# Side-chain swaps in a nanobody against an Acidobacteriota response regulatory domain

The target was a response regulatory domain-containing protein from an Acidobacteriota bacterium, possibly just one domain of it: MQWLGPDIVAKYESSRWPVLLSVCPNLDRMQSREHALLAAGYVVASASTLTAAKEMSQLCQFDIVLLDHECASDDGAKSIQQHHVSVLLESGTTERQLLSHLSQLLQVASASAAVH

The starting binder was this nanobody: QVQLQESGGGLVQAGGSLRLSCAASGTDFDILRSGWYRQAPGKERELVASIAGDVNTNYADSVKGRFTISRDNAKNTVYLQMNSLKPEDTAVYYCAVIVTDYRNRRRIEFYWGQGTQVTVSS

Numbering runs sequentially along each chain, without an antibody scheme. All structures and outcomes here came from structure prediction, and none was tested experimentally.

The site spanned the target's N-terminal stretch (M1 to E13), a strand (V43 to S46) and a helix around E55 and L59. In the starting model, the nanobody's CDR1 covered the N-terminal stretch, CDR3 paired with the strand, and framework residues joined CDR3 against the helix. Each round was compared with the parent sequence, meaning the best design up to then.

## CDR1 and the middle of CDR3

Round 1 made the CDR1 swap I31→V, which was predicted to be neutral. Valine kept isoleucine's contacts with target M1 and W3 and its backbone hydrogen bond to Q2, so the extra carbon appeared dispensable.

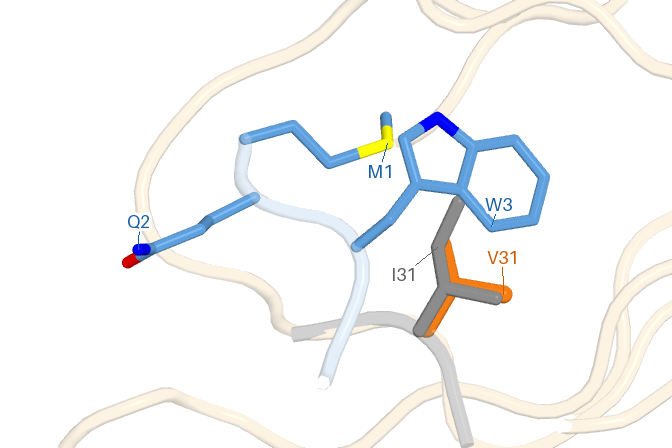
I31→V beside target M1, Q2 and W3, with the old side chain gray, the new one orange and target residues blue. Throughout, dashed lines are the polar contacts of just the one model drawn; only those that persist from model to model count as bonds in the text.

Round 2 tried Y102→W in CDR3, and computed binding stayed about level. Neither aromatic ring made lasting contact with the target.

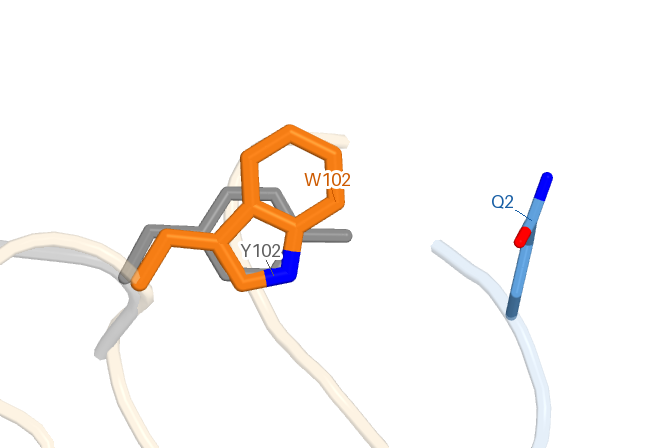
Y102→W with target Q2.

Round 3 combined G35→K in CDR1 with Y102→E, leaving predicted binding essentially unchanged. Glycine had only grazed target L59, whereas lysine hydrogen-bonded to its backbone, and E102 stayed out of contact. Binder Y37 traded its backbone partner from target E55 to Q58, so gains and losses may have cancelled.

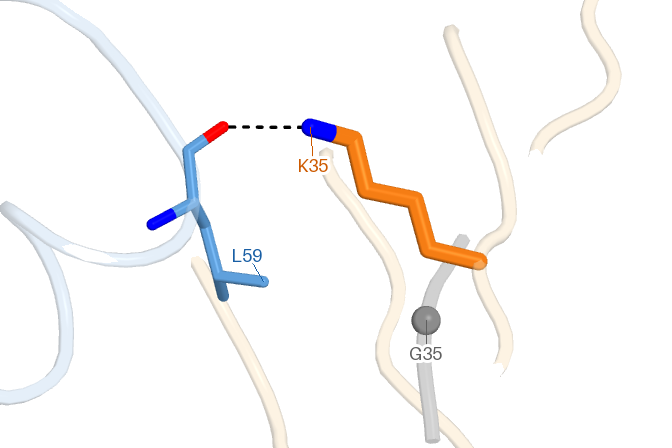
G35→K with target L59.

In round 4, R33→F in CDR1 was predicted to diminish binding. Arginine had formed a salt bridge with target E13 while lying against L59. Phenylalanine touched L59 and C60 but could not pair with the acid, and several framework contacts with the helix disappeared. The lost charge pair may have contributed.

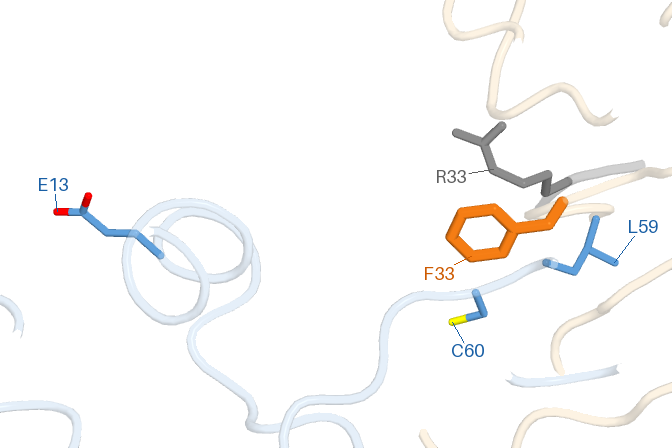
R33→F among target E13, L59 and C60.

## CDR3 along the strand and helix

Round 5 introduced R107→W, and the modelled interface deteriorated. Tryptophan preserved the contact with target L38 but gave up the salt bridge to E34, while neighbouring binder R106 lost touch with target Y42 and V43. A flexible, positive side chain seemed better suited to this acidic spot.

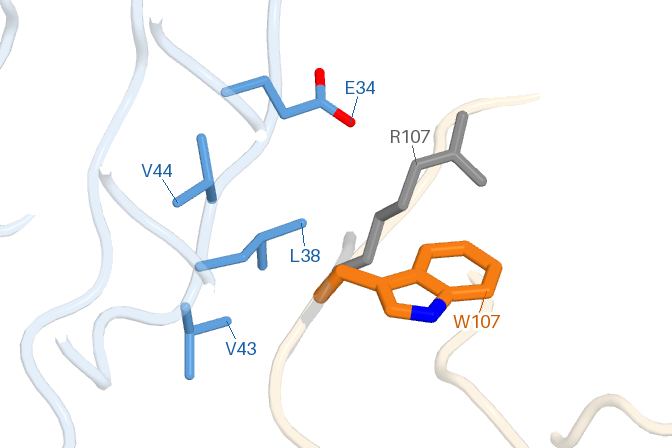
R107→W near target E34, L38, V43 and V44.

With round 6's S50→T in CDR2 and I108→V in CDR3, predicted binding was weaker. Threonine made fuller contact with target L59 than serine had, but binder L47 lost its own contact there. Valine retained the backbone hydrogen bond to target V44 and the contact with A45, yet no longer reached V43. Reduced hydrophobic coverage was a plausible cause, though neither swap was tested alone.

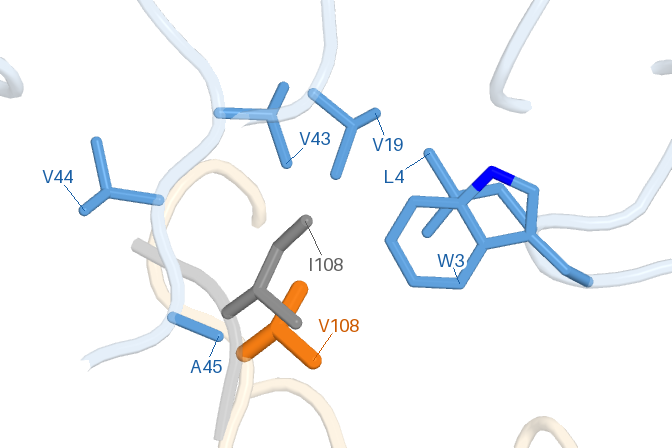
I108→V with target W3, L4, V19 and V43 to A45.

Round 7 tested I108→N, and computed binding went down sharply. Isoleucine had rested on target V43 and A45, while the asparagine variant could not be placed reliably, leaving no contacts to compare. A polar amide probably suited that greasy surface poorly.

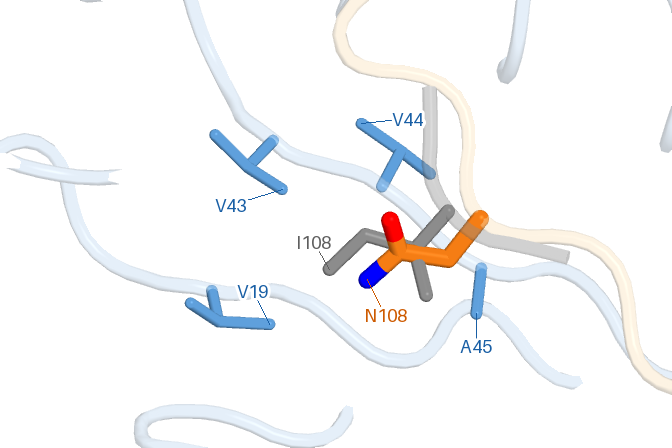
I108→N with target V19, V43, V44 and A45.

Round 8's swap, F110→M, was predicted to boost binding, and it entered the parent sequence. Phenylalanine had touched target M56, L59 and F62, while methionine lay against E55 and M56 as the nanobody repositioned. A flexible chain may have fitted the helix more comfortably than a rigid ring, but the contacts alone did not explain the gain. The framework contacts lost in round 4 vanished here too, so they were evidently not essential.

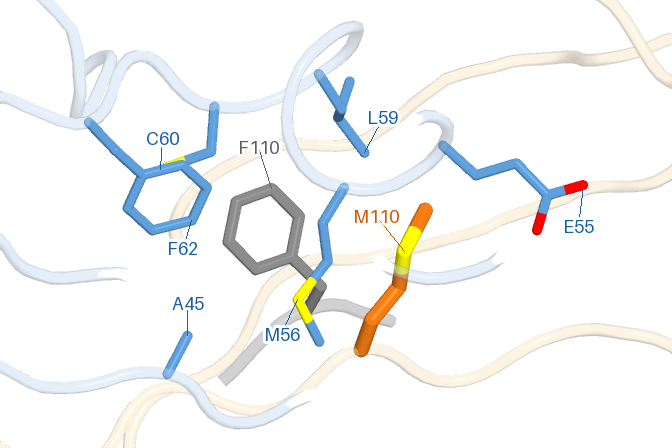
F110→M among target A45, E55, M56, L59, C60 and F62.

Round 9 made R106→N, which was predicted to be neutral. Arginine's hydrogen bond to the backbone of target L38 and its contact with G41 went, but asparagine still touched Y42 and V43 and paired with V44 through its backbone. The binder also shifted, and CDR1 picked up contacts with target Q2 and L4.

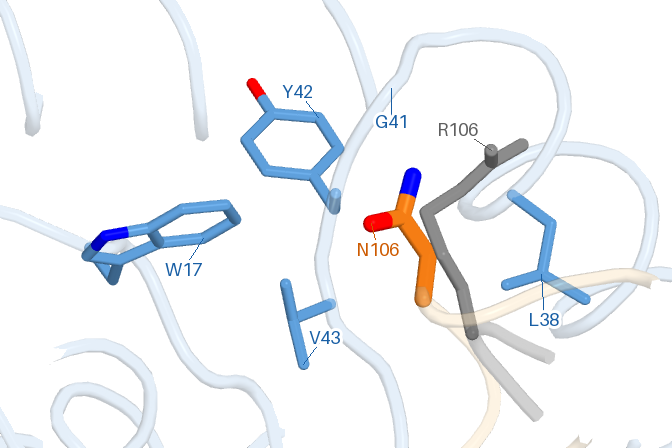
R106→N with target W17, L38 and G41 to V43.

Round 10 paired A96→N with R106→N, and predicted binding was much weaker. N106 behaved as before, and N96, like alanine, only brushed target L59. The binder moved, and its R107 lost the salt bridge to target E34. Since R106→N alone had been tolerated, A96→N was the likely cause, perhaps because a larger, polar group fitted badly at the base of CDR3.

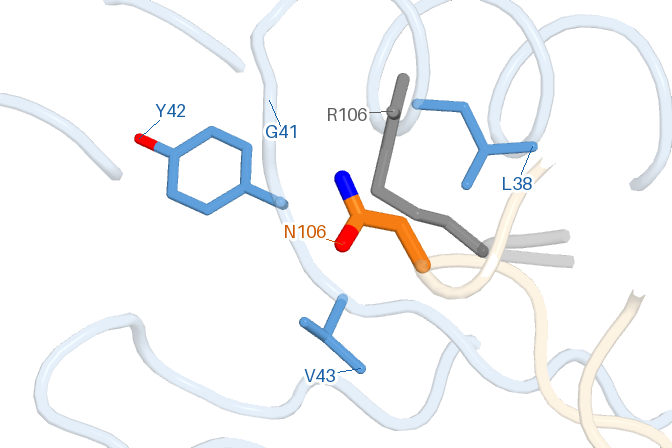
R106→N with target L38, G41, Y42 and V43.

## CDR1, CDR2 and their CDR3 neighbours

Round 11 reversed a CDR1 charge with D30→R, and computed binding hardly moved. D30 had touched target L4 in the starting design, but had no consistent partner in this parent sequence, and arginine found none either.

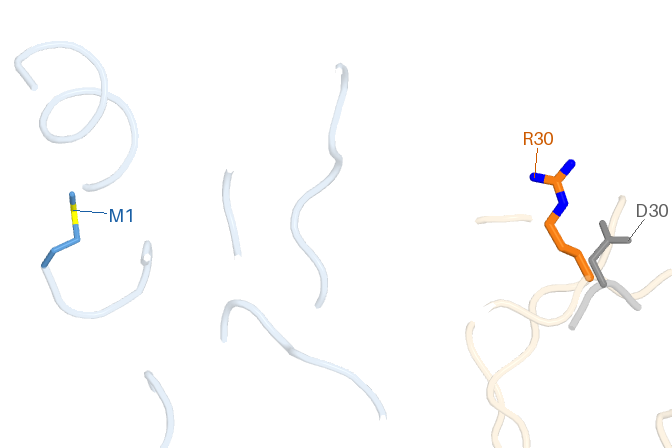
D30→R with target M1.

In round 12, L32→N and R106→A together were predicted to be neutral. Neither leucine nor asparagine at position 32 engaged the target consistently. The binder shifted, and alanine shed arginine's other contacts while keeping the backbone bond to target V44. Position 106 therefore seemed to contribute mainly through its main chain.

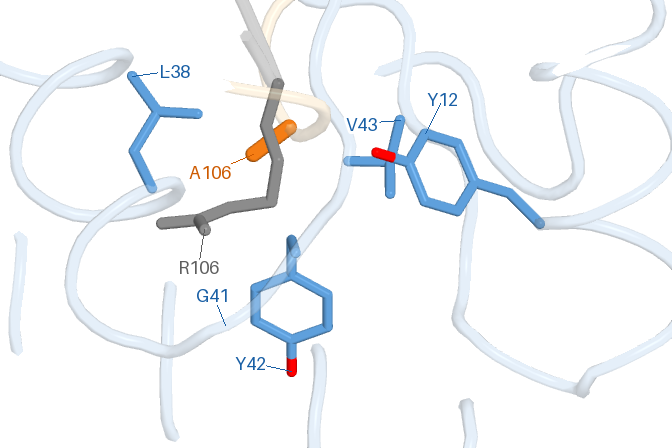
R106→A with target Y12, L38 and G41 to V43.

Round 13 brought A52→S in CDR2 and I98→L in CDR3, and the modelled interface fared about the same. Serine just skimmed target W3, V9 and E13, where alanine had lacked a partner. Leucine reproduced isoleucine's contacts with target L59 and C60, suggesting that either shape served. A change in docking added contacts with the target's N-terminus, without a clear benefit.

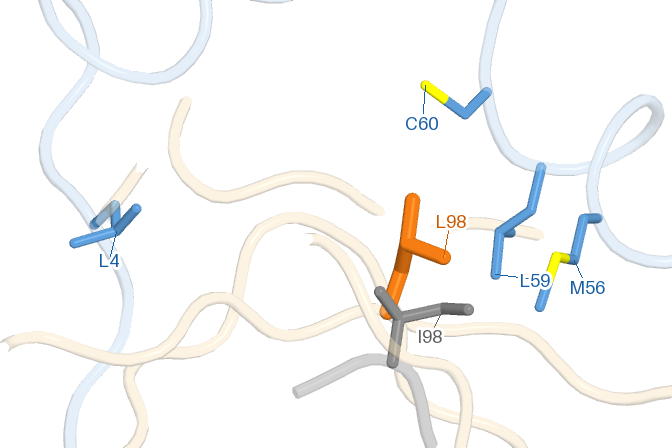
I98→L among target L4, M56, L59 and C60.

Round 14 combined A52→V with I108→L. The pair was predicted to be beneficial, and both swaps joined M110 in the parent sequence. Valine reached target V9, while leucine kept isoleucine's contacts and backbone bond and also pressed against V44. The binder shifted and gained N-terminal contacts, though these had also appeared in neutral round 13. This round alone could not divide the credit.

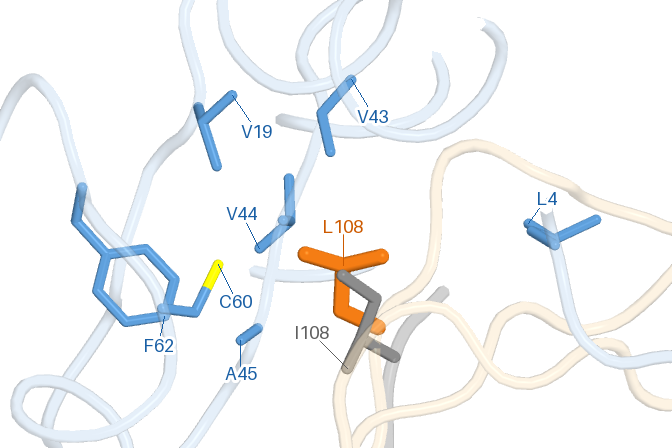
I108→L with target L4, V19, V43 to A45, C60 and F62.

Round 15 tried the reversal V52→A, with little change in predicted binding. Alanine now touched target V9 just as valine had. That pointed to L108 as the main source of the previous gain, probably through a better fit along the strand. The parent sequence kept V52.

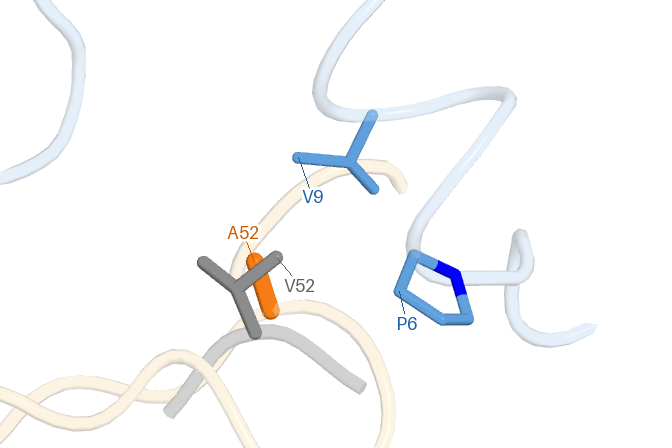
V52→A beside target P6 and V9.

For round 16's R33→Y and V97→I, computed binding held roughly steady. Tyrosine lost arginine's salt bridge to target E13 and its hydrogen bond to the L59 backbone, and instead lay against L59 and C60. Isoleucine lost valine's faint contact with L59. The salt bridge was thus dispensable in this setting, so its loss was at most a partial explanation for round 4.

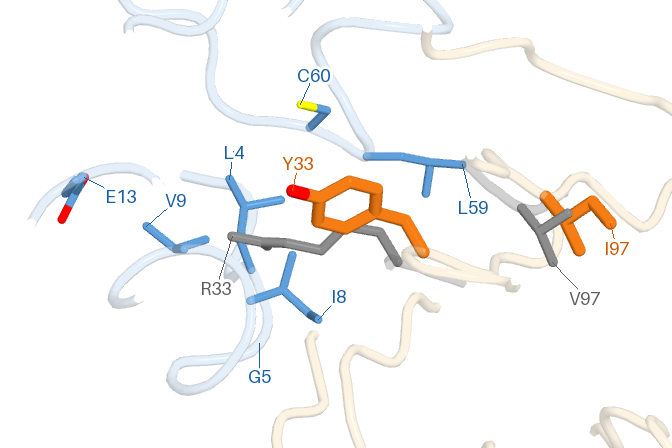
R33→Y and V97→I with target residues including V9, E13, L59 and C60.

Round 17 made D30→S and L108→K, which together were predicted to be strongly deleterious. Serine touched target L4 as aspartate had. Lysine retained the backbone bond and the contacts with target V43 and A45, but no longer pressed against V44. A charge on that hydrophobic patch was the likelier problem, given round 7 and the earlier tolerance at position 30, although the swaps were not separated.

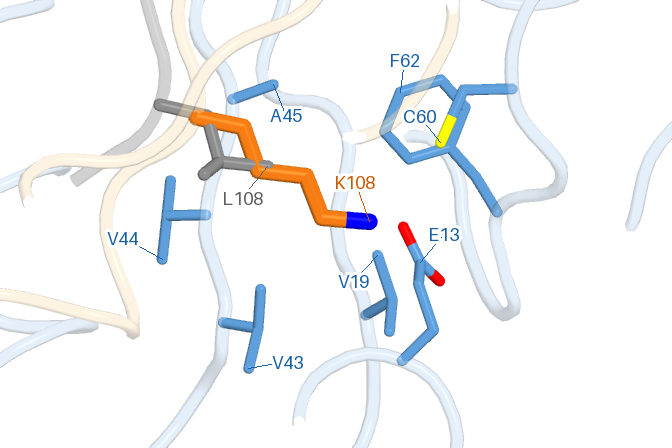
L108→K with target E13, V19, V43 to A45, C60 and F62.

## The interface as a whole

The best design came from round 14 and carried A52→V, I108→L and F110→M. Its predicted binding was far stronger than that of the starting nanobody, and its interface was modelled with confidence.

Its sequence was: QVQLQESGGGLVQAGGSLRLSCAASGTDFDILRSGWYRQAPGKERELVASIVGDVNTNYADSVKGRFTISRDNAKNTVYLQMNSLKPEDTAVYYCAVIVTDYRNRRRLEMYWGQGTQVTVSS

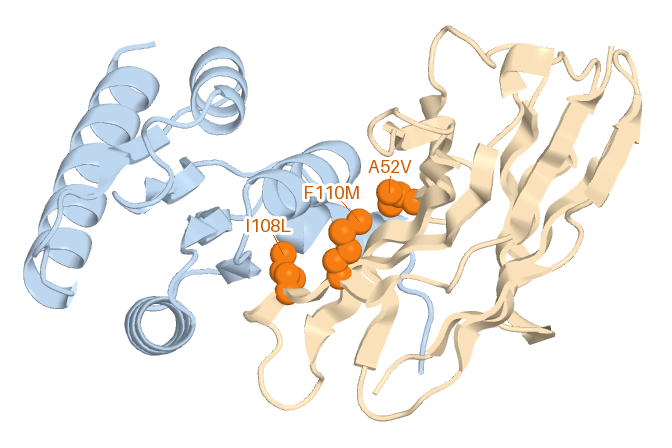
The final complex, with the target pale blue, the binder pale orange and side chains that differ from the start as orange spheres.

The predictions favored a CDR3 whose backbone paired with target V44 through binder positions 106 and 108. Position 108 was especially sensitive and did best with leucine covering target V43 to A45, while designs with valine, asparagine or lysine there all lost ground. Methionine was preferred to phenylalanine at binder position 110 against the target's helix, and arginine to tryptophan at 107 beside target E34. Either isoleucine or leucine served at binder position 98 against target L59 and C60.

CDR1 held the target's N-terminus through backbone bonds and an aliphatic residue at position 31. At binder position 33, arginine facing target E13 was a sound choice, with tyrosine tolerated alongside V97→I and phenylalanine disfavored. Binder positions 30, 52, 102 and 106 accepted varied side chains. The main things the predictions argued against were polar or charged groups at 108, a bulky aromatic at 107 and, most likely, asparagine in place of the small alanine at 96.